Interface edits in a minibinder against a DUF2786 domain-containing protein

Target, from Alphaproteobacteria: MDKKIIDKIRKCLALARSGNENEAASALAKARELMDAHGVRERDLELADIEEATARAGRAKRPPLWETVLSNTVCKALQVTCFLDESGDRTFVGRGASAEVASYAFAVLFRKLKTARAAYITAHLKRCKPARKRARADAFCEAWAAAVYVKIQSLFPDQHEDEVVARYIAQRHPTLVPVGCRRSSAQGAAAGRDRLRGVVAGRDVDLNAGLEGDTVQPLALT

Starting binder, 89 residues: MEIKVFENEEELEEFLKREGFEVFDPVELPPEEGFITPSFLPDPDEGRILGIFQAENENGDYIFVAFKPKDSDKLYVLIFKLDKLKRRK

Modelled complex:
């Protein structure tokens, strides 16, 4: 689909809404003429409003489950869809500014959890051997992310999948394939304490202002 | 999100087995710690979250939240299905 033609059609439609009656009628006729000539349907114009924004992620081949819970949180809150790009970073797809806001919200959550993880390791896991330290830290992070997910879901009731975003992704990214996540293998009473501490810490996270549009420019975009 | 209501914990355990869920280290919140009330229920300040746990079955990954409304003997369970993760090749 030719971007220049889409842009021209959208400009005509905008003039049709904001012009005087004669100007509006002429602009609408021109828009319909261009749509007919180039095979552009109104559904195709909907796709032009879809944007992508990518946030730096952990880039593991099998990302940790807690990272995916964070991206799910953002996706549900902002009605965007997320996939991993070739680098393992997270690309958000949504209408208008939603993708950019989502990438920022994810970056904030990701940084907060990584900071909480490091602090938790120092406070409680310093003497654990590397494999056990990772598993128990992941248990803490999974519970933290789950608590944030639940809190955000309660503030932003479930909405149906956005059909336009789904069509955009199917057309623009036909080679997406499923990928699995890495889970904590930690079990037992110690892991139960890790998860309880995770829930308590994640429960206190406040992201409402950031998700509601109090946006700071994403770090990676400059 | 789905909401299911169970008469007790035994019914929840039966449901989890019937649906093939593998549950990962459930978190039970002490009474003094469980104050996250879901806002999408009628009168959201009228209940307590009793626990949050993650589960997996053949359909994917889920987050479960068990809570008890005020003045109810029943166990309410919020069921959140996570989107399947995809990667661009």
């Amino acid at each position: 689909m030719d971007k220049k033609i889409i842009d021209k059609i959208r400009k005509c439609l905008a003039l049709a809404r904001s012009g005087n009656e004669n100007e509006a009628a002429s602009a609408l006729a021109k828009a319909r003429e261009l749509m007919d000539a180039h095979g552009v349907r109104e559904r195709d114009l909907e796709l032009a409003d879809i944007e992508e924004a990518t946030a730096r992620a952990g880039r593991a081949k099998r990302p940790p489950l807690w990272e995916t819970v964070l991206s799910n949180t953002v996706c549900k809150a902002l009605q965007v869809t997320c996939f991993l790009d070739e680098s393992g970073d997270r690309t958000f797809v949504g209408r208008g500014a939603s993708a950019e806001v989502a990438s920022y919200a994810f970056a904030v959550l990701f940084r907060k959890l990584k900071t909480a993880r490091a602090a938790y390791i120092t406070a409680h896991l310093k003497r654990c051997k590397p494999a056990r330290k990772r598993a128990r830290a992941d248990a803490f992070c999974e519970a933290w992310a789950a608590a944030v997910y639940v809190k955000i879901q309660s503030l932003f009731p479930d909405q149906h999948e956005d059909e336009v975003v789904a069509r955009y992704i199917a057309q623009r990214h036909p080679t997406l394939v499923p990928v699995g996540c890495r889970r904590s293998s930690a079990q037992g009473a110690a892991a139960g304490r890790d998860r309880l501490r995770g829930v308590v810490a994640g429960r206190d996270v406040d992201l409402n202002a950031g998700l509601e549009g109090d946006t700071v420019q994403p770090l990676a975009l400059t | 999100m789905e909401i299911k209501v169970f008469e007790n914990e035994e019914e929840l355990e039966e449901f989890l087995k019937r649906e093939g869920f593998e549950v990962f280290d459930p978190v039970e919140l002490p009474p003094e710690e469980g104050f996250i009330t879901p806002s999408f229920l009628p009168d959201p300040d009228e209940g307590r979250i009793l626990g949050i746990f993650q589960a997996e079955n053949e359909n994917g990954d889920y987050i479960f939240v068990a809570f008890k409304p005020k003045d109810s003997d029943k166990l309410y369970v919020l069921i959140f299905k996570l989107d399947k993760l995809k990667r661009r090749k």

The target site combined a helical face, including Ala146, Tyr149, Val150, Arg195 and Arg203, with exposed strands around Leu84 and Val177 and a loop bearing Arg183. The starting binder covered the helices with its loops and sheet, while its C-terminal strand paired with the target's backbone. All structures and binding outcomes were computed, and none was tested by experiment. Each mutant was built on the current lead, initially the starting binder, and compared with it.

1. Predicted binding with D83P held. In a binder loop, Asp83 had formed a backbone hydrogen bond to target Asn72 and a salt bridge with target Lys76. Proline, which has neither a charge nor an amide hydrogen, gave up both and simply rested against Asn72. These polar contacts therefore appeared dispensable. The edit was not kept.

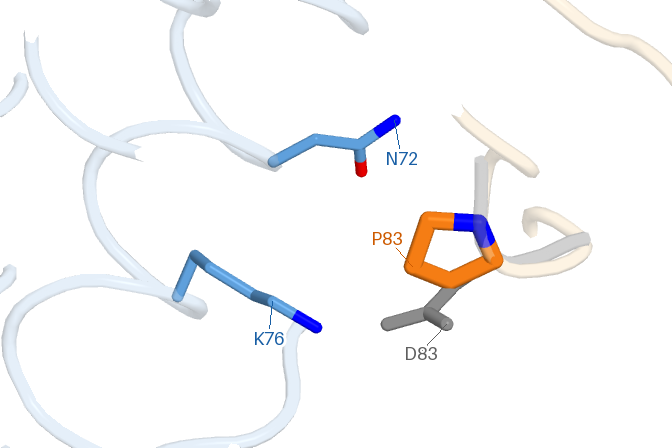
D83P beside target Asn72 and Lys76, with the old side chain in gray, the new one in orange and target residues in blue. In every panel, a dashed line is a polar contact in that particular model; the description keeps to bonds found in a majority of the models.

2. For L85F, the predicted outcome was a large gain of affinity. Binder Leu85, in the loop before the final strand, had contacted target Pro63, Leu84 and Val179. The phenylalanine lay instead against target Thr68, Ser71, Asn72, Cys75 and Cys82, and its backbone still hydrogen-bonded to Val179. In this background, the broad ring may have suited the surface between helix and strand. The mutant became the current lead.

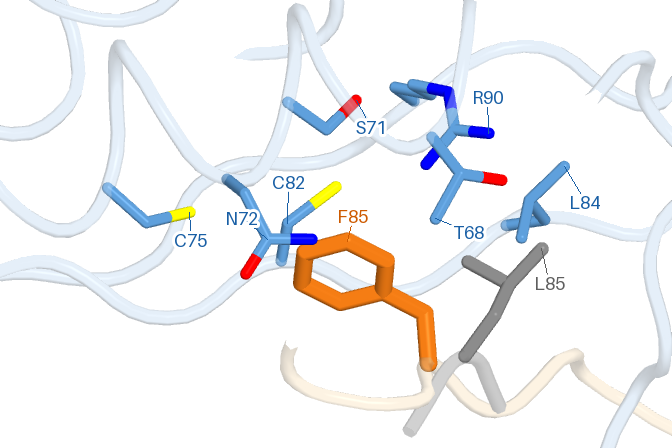
L85F with target Thr68, Ser71, Asn72, Cys75, Cys82, Leu84 and Arg90.

3. In the model, D25Y+Q54N+I63R+R87L seemed to hurt binding severely. The mutant could not be placed reliably, so its contacts were unknown. In the current lead, binder Asp25 had touched target Gln187, Gln54 had hydrogen-bonded to the backbone of target Glu142, and Arg87 to that of target Lys61. Binder Ile63 had projected from the sheet onto target Ala146 and Tyr149. A charge on that nonpolar patch was a plausible liability, but no edit was isolated, and all were dropped.

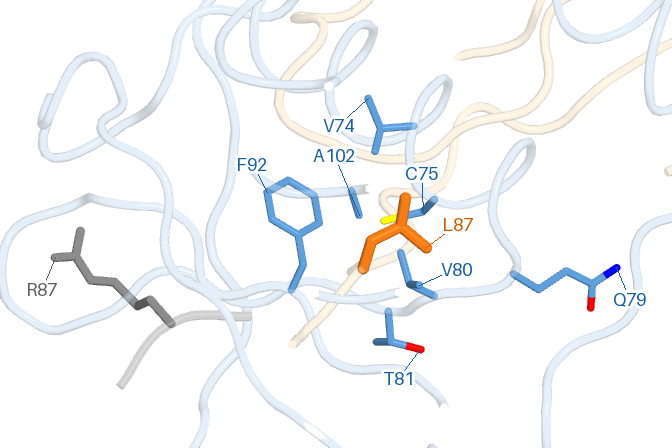
R87L, with the mutant laid onto the earlier design's pose, near target Val74, Cys75, Gln79, Val80, Thr81, Phe92 and Ala102.

4. According to the model, D83G likely diminished binding by a wide margin. No dependable bound structure emerged. Binder Asp83's bonds to target Asn72 and Lys76 were an unlikely explanation, since proline had forfeited them harmlessly in the starting background. Glycine may instead have left the loop before the final strand too flexible. The edit was discarded.

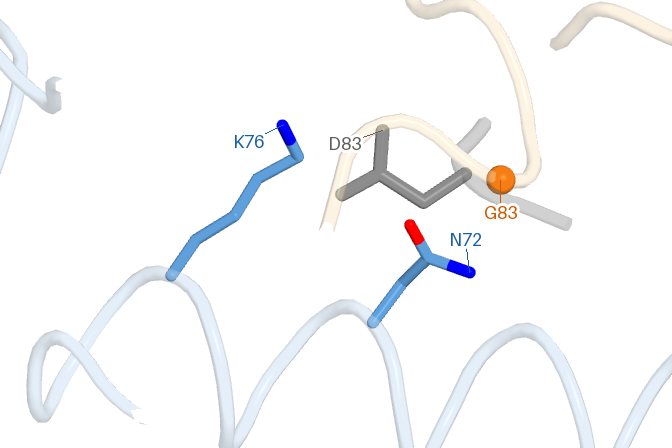
D83G, with the mutant laid onto the earlier design's pose, beside target Asn72 and Lys76.

5. The predicted interaction between the target and the E22D mutant suffered greatly. Neither glutamate nor the shorter aspartate touched the target consistently from this binder loop. Elsewhere, binder Val27, Gly34 and Phe35 lost contacts with target Gly192, Arg203 and Val150, respectively. The effect may have been indirect, as local contacts did not explain it. Glu22 was retained.

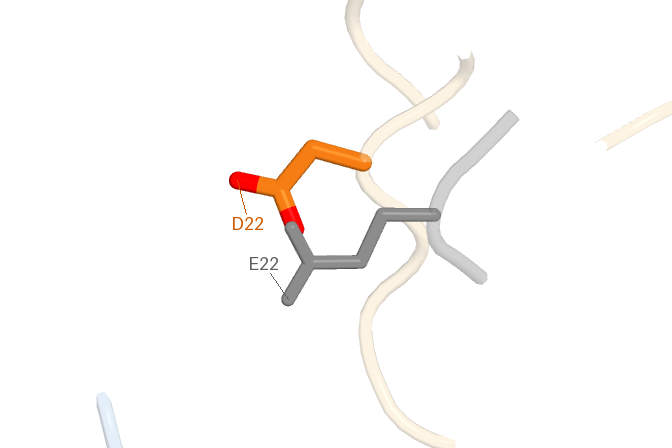
E22D, with no target residue close enough to be drawn.

6. Predicted binding with G34E+F80Y+F85A+K86L improved. Binder Glu34 preserved the loop's backbone hydrogen bond to target Arg203, and Tyr80, in the sheet, preserved contact with target Tyr149 and Gln153. Ala85 surrendered the ring's contacts but kept the backbone pairing with target Val179, so an aromatic residue was not essential there. On the final strand, Lys86 had lain along target Leu176, Val177 and Pro178, whereas Leu86 met Phe83, Leu176 and Pro178, a nonpolar group suited to leucine. Individual contributions were unresolved, and all four edits entered the current lead.

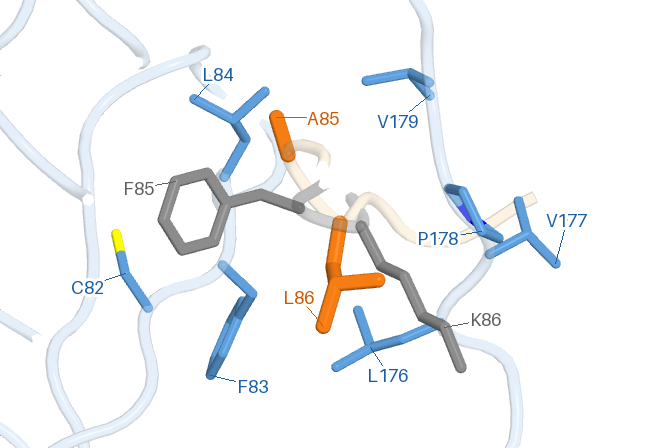
F85A+K86L with target Cys82, Phe83, Leu84, Leu176, Val177, Pro178 and Val179.

7. For Y80F+L86K, the predicted outcome was a loss of affinity. Both edits restored starting residues. Binder Phe80 touched target Tyr149 and Gln153 as tyrosine had. Lys86 kept its backbone bond to target Leu84 but exchanged Phe83, Leu176 and Pro178 for Val177, and binder Lys81 lost a backbone hydrogen bond to target Lys76. The contacts pointed to the loss of leucine's hydrophobic fit, although a role for the tyrosine hydroxyl was not excluded. Tyr80 and Leu86 stayed.

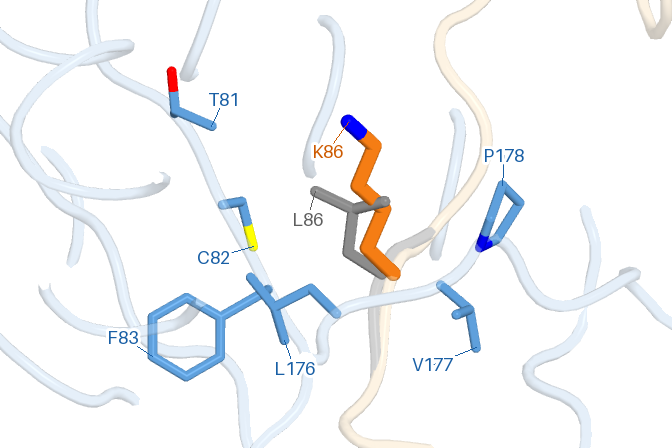
L86K with target Thr81, Cys82, Phe83, Leu176, Val177 and Pro178.

8. In the model, D25N+E28F+R87N+R88Y seemed binding-neutral. In a binder loop, Asn25 turned a marginal position into one that hydrogen-bonded to the backbone of target Ala186 and touched Arg195, while Phe28, like the glutamate, only grazed target Leu196. On the final strand, Asn87 lost the bond to target Lys61 but kept the backbone pairing with Val177. Tyr88 retained the hydrogen bond to target His173 and added contact with Phe83, Glu86 and Leu176. Binder Asp61 lost its salt bridge with target Arg183. The exchange brought no net benefit and was not adopted.

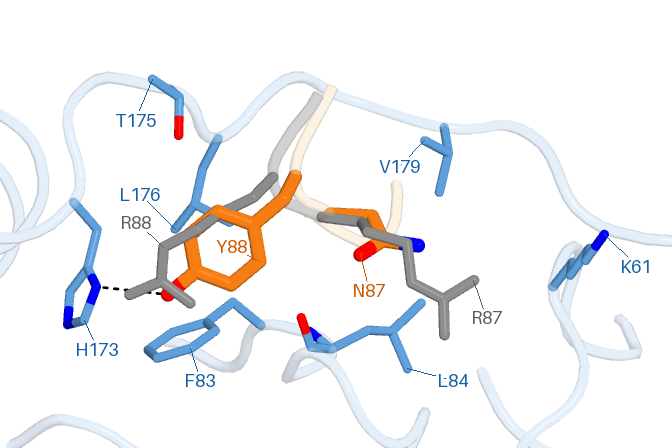
R87N+R88Y with target Lys61, Phe83, Leu84, His173, Thr175, Leu176 and Val179.

9. According to the model, I36P+D61Y likely enhanced binding. Binder Ile36 had touched target Lys151; the proline met target Arg203 instead and may have stiffened the loop, while neighboring Phe35 took up Lys151. In the binder's sheet, Asp61 had contacted target Leu65 and formed a salt bridge with Arg183. Tyr61 lay against Leu65, Cys181 and Arg183, as suits a ring that can cover both nonpolar groups and an arginine's flat face. Binder Glu22 now formed a salt bridge with Arg183. Neither edit was tested alone, and both joined the current lead.

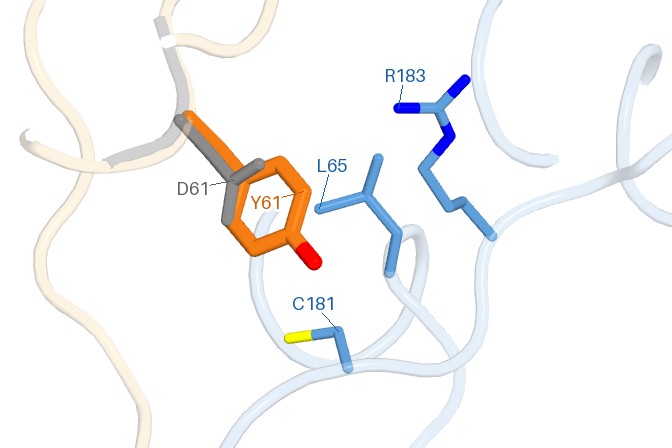
D61Y with target Leu65, Cys181 and Arg183.

10. The predicted interaction between the target and the E22N+E33M+K84A+R87V mutant was essentially unaffected. Binder Asn22 and Met33 lost the salt bridges to target Arg183 and Arg203, respectively, though methionine still lay against Val200 and Arg203. Ala84 largely withdrew from target Pro178. Val87 lost the bond to target Lys61 but maintained contact with Leu84 and Val179 and the pairing with Val177. The replaced charges thus appeared unnecessary, and the current lead was unchanged.

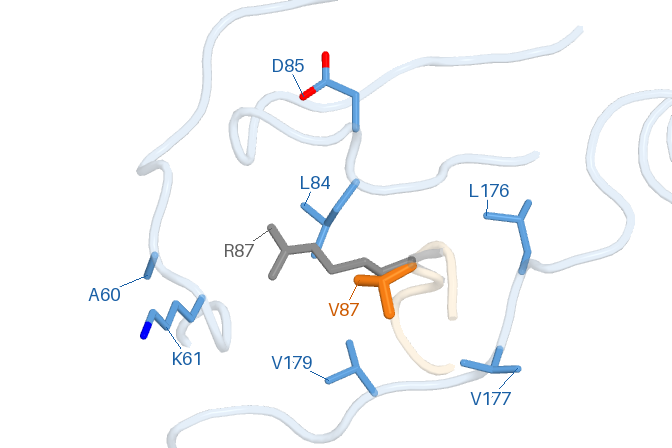
R87V with target Ala60, Lys61, Leu84, Asp85, Leu176, Val177 and Val179.

11. Predicted binding with M1P+D25S+V65A+D71G held. Binder Ser25 hydrogen-bonded to target Arg195, which aspartate had only brushed, while the smaller Ala65 in the sheet lost most of valine's contact with target Val150. Pro1 came only just within reach of target Pro157, and binder position 71 remained off the interface. Small gains and losses may have cancelled, and none of the edits was kept.

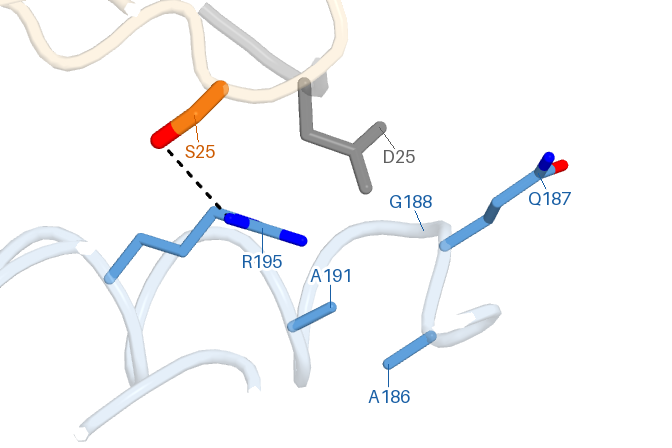
D25S with target Ala186, Gln187, Gly188, Ala191 and Arg195.

12. For E33L+E34Y+F35L+R87A, the predicted outcome was a loss of affinity. Binder Phe35 had spanned two target helices, touching Ala147, Val150 and Lys151 on one and Val199 and Arg203 on the other; leucine reached only the second. Leu33 and Tyr34 lost a salt bridge and a backbone hydrogen bond to target Arg203. Ala87 kept the strand pairing but not the bond to target Lys61. Because mutant 10 had tolerated similar losses at positions 33 and 87, positions 34 and 35 were the likelier causes. The set was rejected.

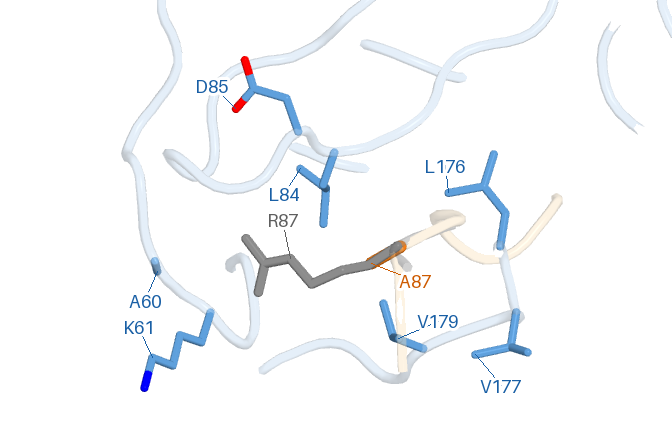
R87A with target Ala60, Lys61, Leu84, Asp85, Leu176, Val177 and Val179.

13. In the model, D25T seemed binding-neutral. Binder Thr25 settled against target Arg195, where aspartate had made only glancing contact, and binder Phe24 gained a backbone hydrogen bond to the same arginine. As in the mutants carrying asparagine or serine, closer contact at this edge brought no evident advantage. Asp25 remained.

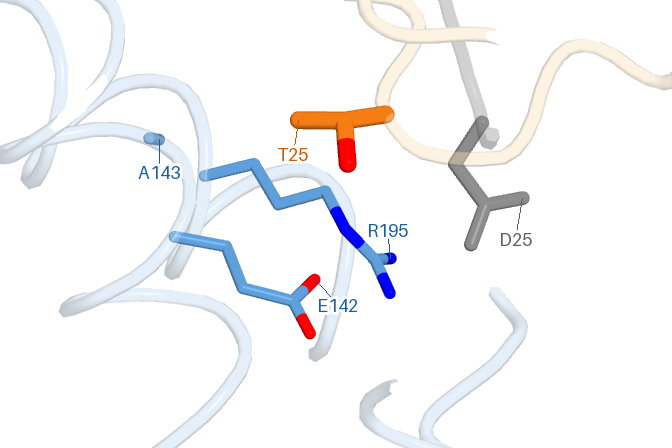
D25T, with the old binder laid onto the new pose, near target Glu142, Ala143 and Arg195.

14. According to the model, I52E likely diminished binding. Ile52, in the binder's sheet, had rested on target Val150, whereas the glutamate shifted to target Val199. Binder Phe35 and Pro36 also lost contact with target Lys151 and Arg203, respectively. A carboxylate among these valines probably paid a desolvation cost and disturbed the adjacent loop. Ile52 was retained.

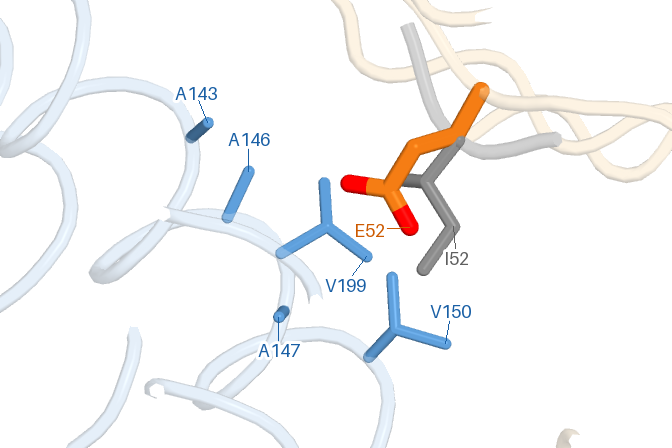
I52E with target Ala143, Ala146, Ala147, Val150 and Val199.

15. The predicted interaction between the target and the L29F mutant was essentially unaffected. From its binder loop, Leu29 had only skimmed target Leu196 and Val199, and phenylalanine made firmer contact with both. Binder Asp25 also gained a salt bridge with target Arg195. Added contact at this rim did not translate into a better design, and the edit was not adopted.

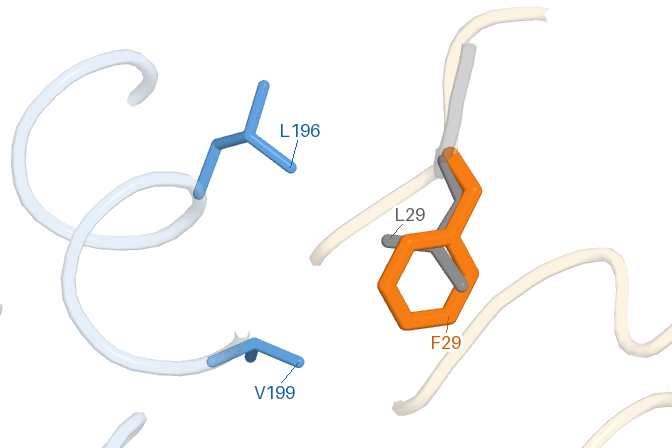
L29F with target Leu196 and Val199.

16. Predicted binding with F35A+R87M worsened sharply. Binder Ala35 gave up the ring's contacts across both target helices and scarcely reached Arg203, while binder Glu33 lost its hold on target Val200 and Arg203. Met87 lost the hydrogen bond to target Lys61 but still touched Lys61, Leu84 and Val179 and paired with Val177. Since neutral mutants had carried asparagine or valine at position 87, removal of the Phe35 ring was the more probable cause. Neither edit was kept.

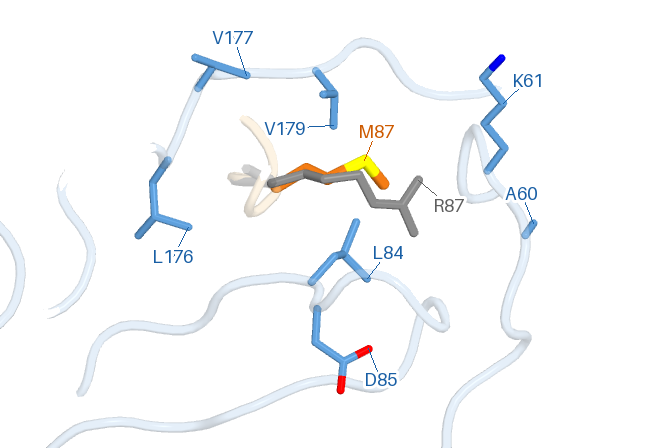
R87M with target Ala60, Lys61, Leu84, Asp85, Leu176, Val177 and Val179.

The best design overall was mutant 9, which differed from the start by G34E+I36P+D61Y+F80Y+L85A+K86L. Its interface was modelled with confidence, and its predicted binding was far better than that of the starting binder.

Final binder: MEIKVFENEEELEEFLKREGFEVFDPVELPPEEEFPTPSFLPDPDEGRILGIFQAENENGYYIFVAFKPKDSDKLYVLIYKLDKALRRK

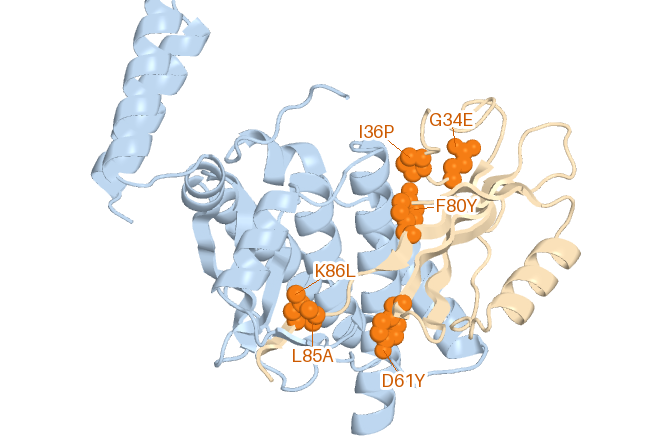
The whole final complex, with the target in pale blue, the binder in pale orange and side chains that differ from the start as orange spheres.

The predictions favored nonpolar cover of the target's helical face: a large aromatic at binder position 35 reaching from Val150 to Val199, and hydrophobic side chains at 52 and 63 over Val150, Ala146 and Tyr149. They also favored backbone pairing of binder residues 85 to 89 with the target's strands, with Leu86 against target Phe83, Leu176 and Pro178. Tyr80 with Leu86, and Tyr61 with Pro36, were supported as pairs, with Tyr61 lying against target Leu65 and Arg183. At binder position 85, phenylalanine helped on its own, but alanine sufficed alongside the edits of mutant 6.

The predictions disfavored glutamate at binder position 52, glycine at 83 and, for unclear reasons, aspartate at 22. Combinations that shrank Phe35 or placed arginine at 63 also fared poorly. Extra contacts at binder positions 25, 29 and 88, and the salt bridges made by 22, 33 and 83, appeared to matter little.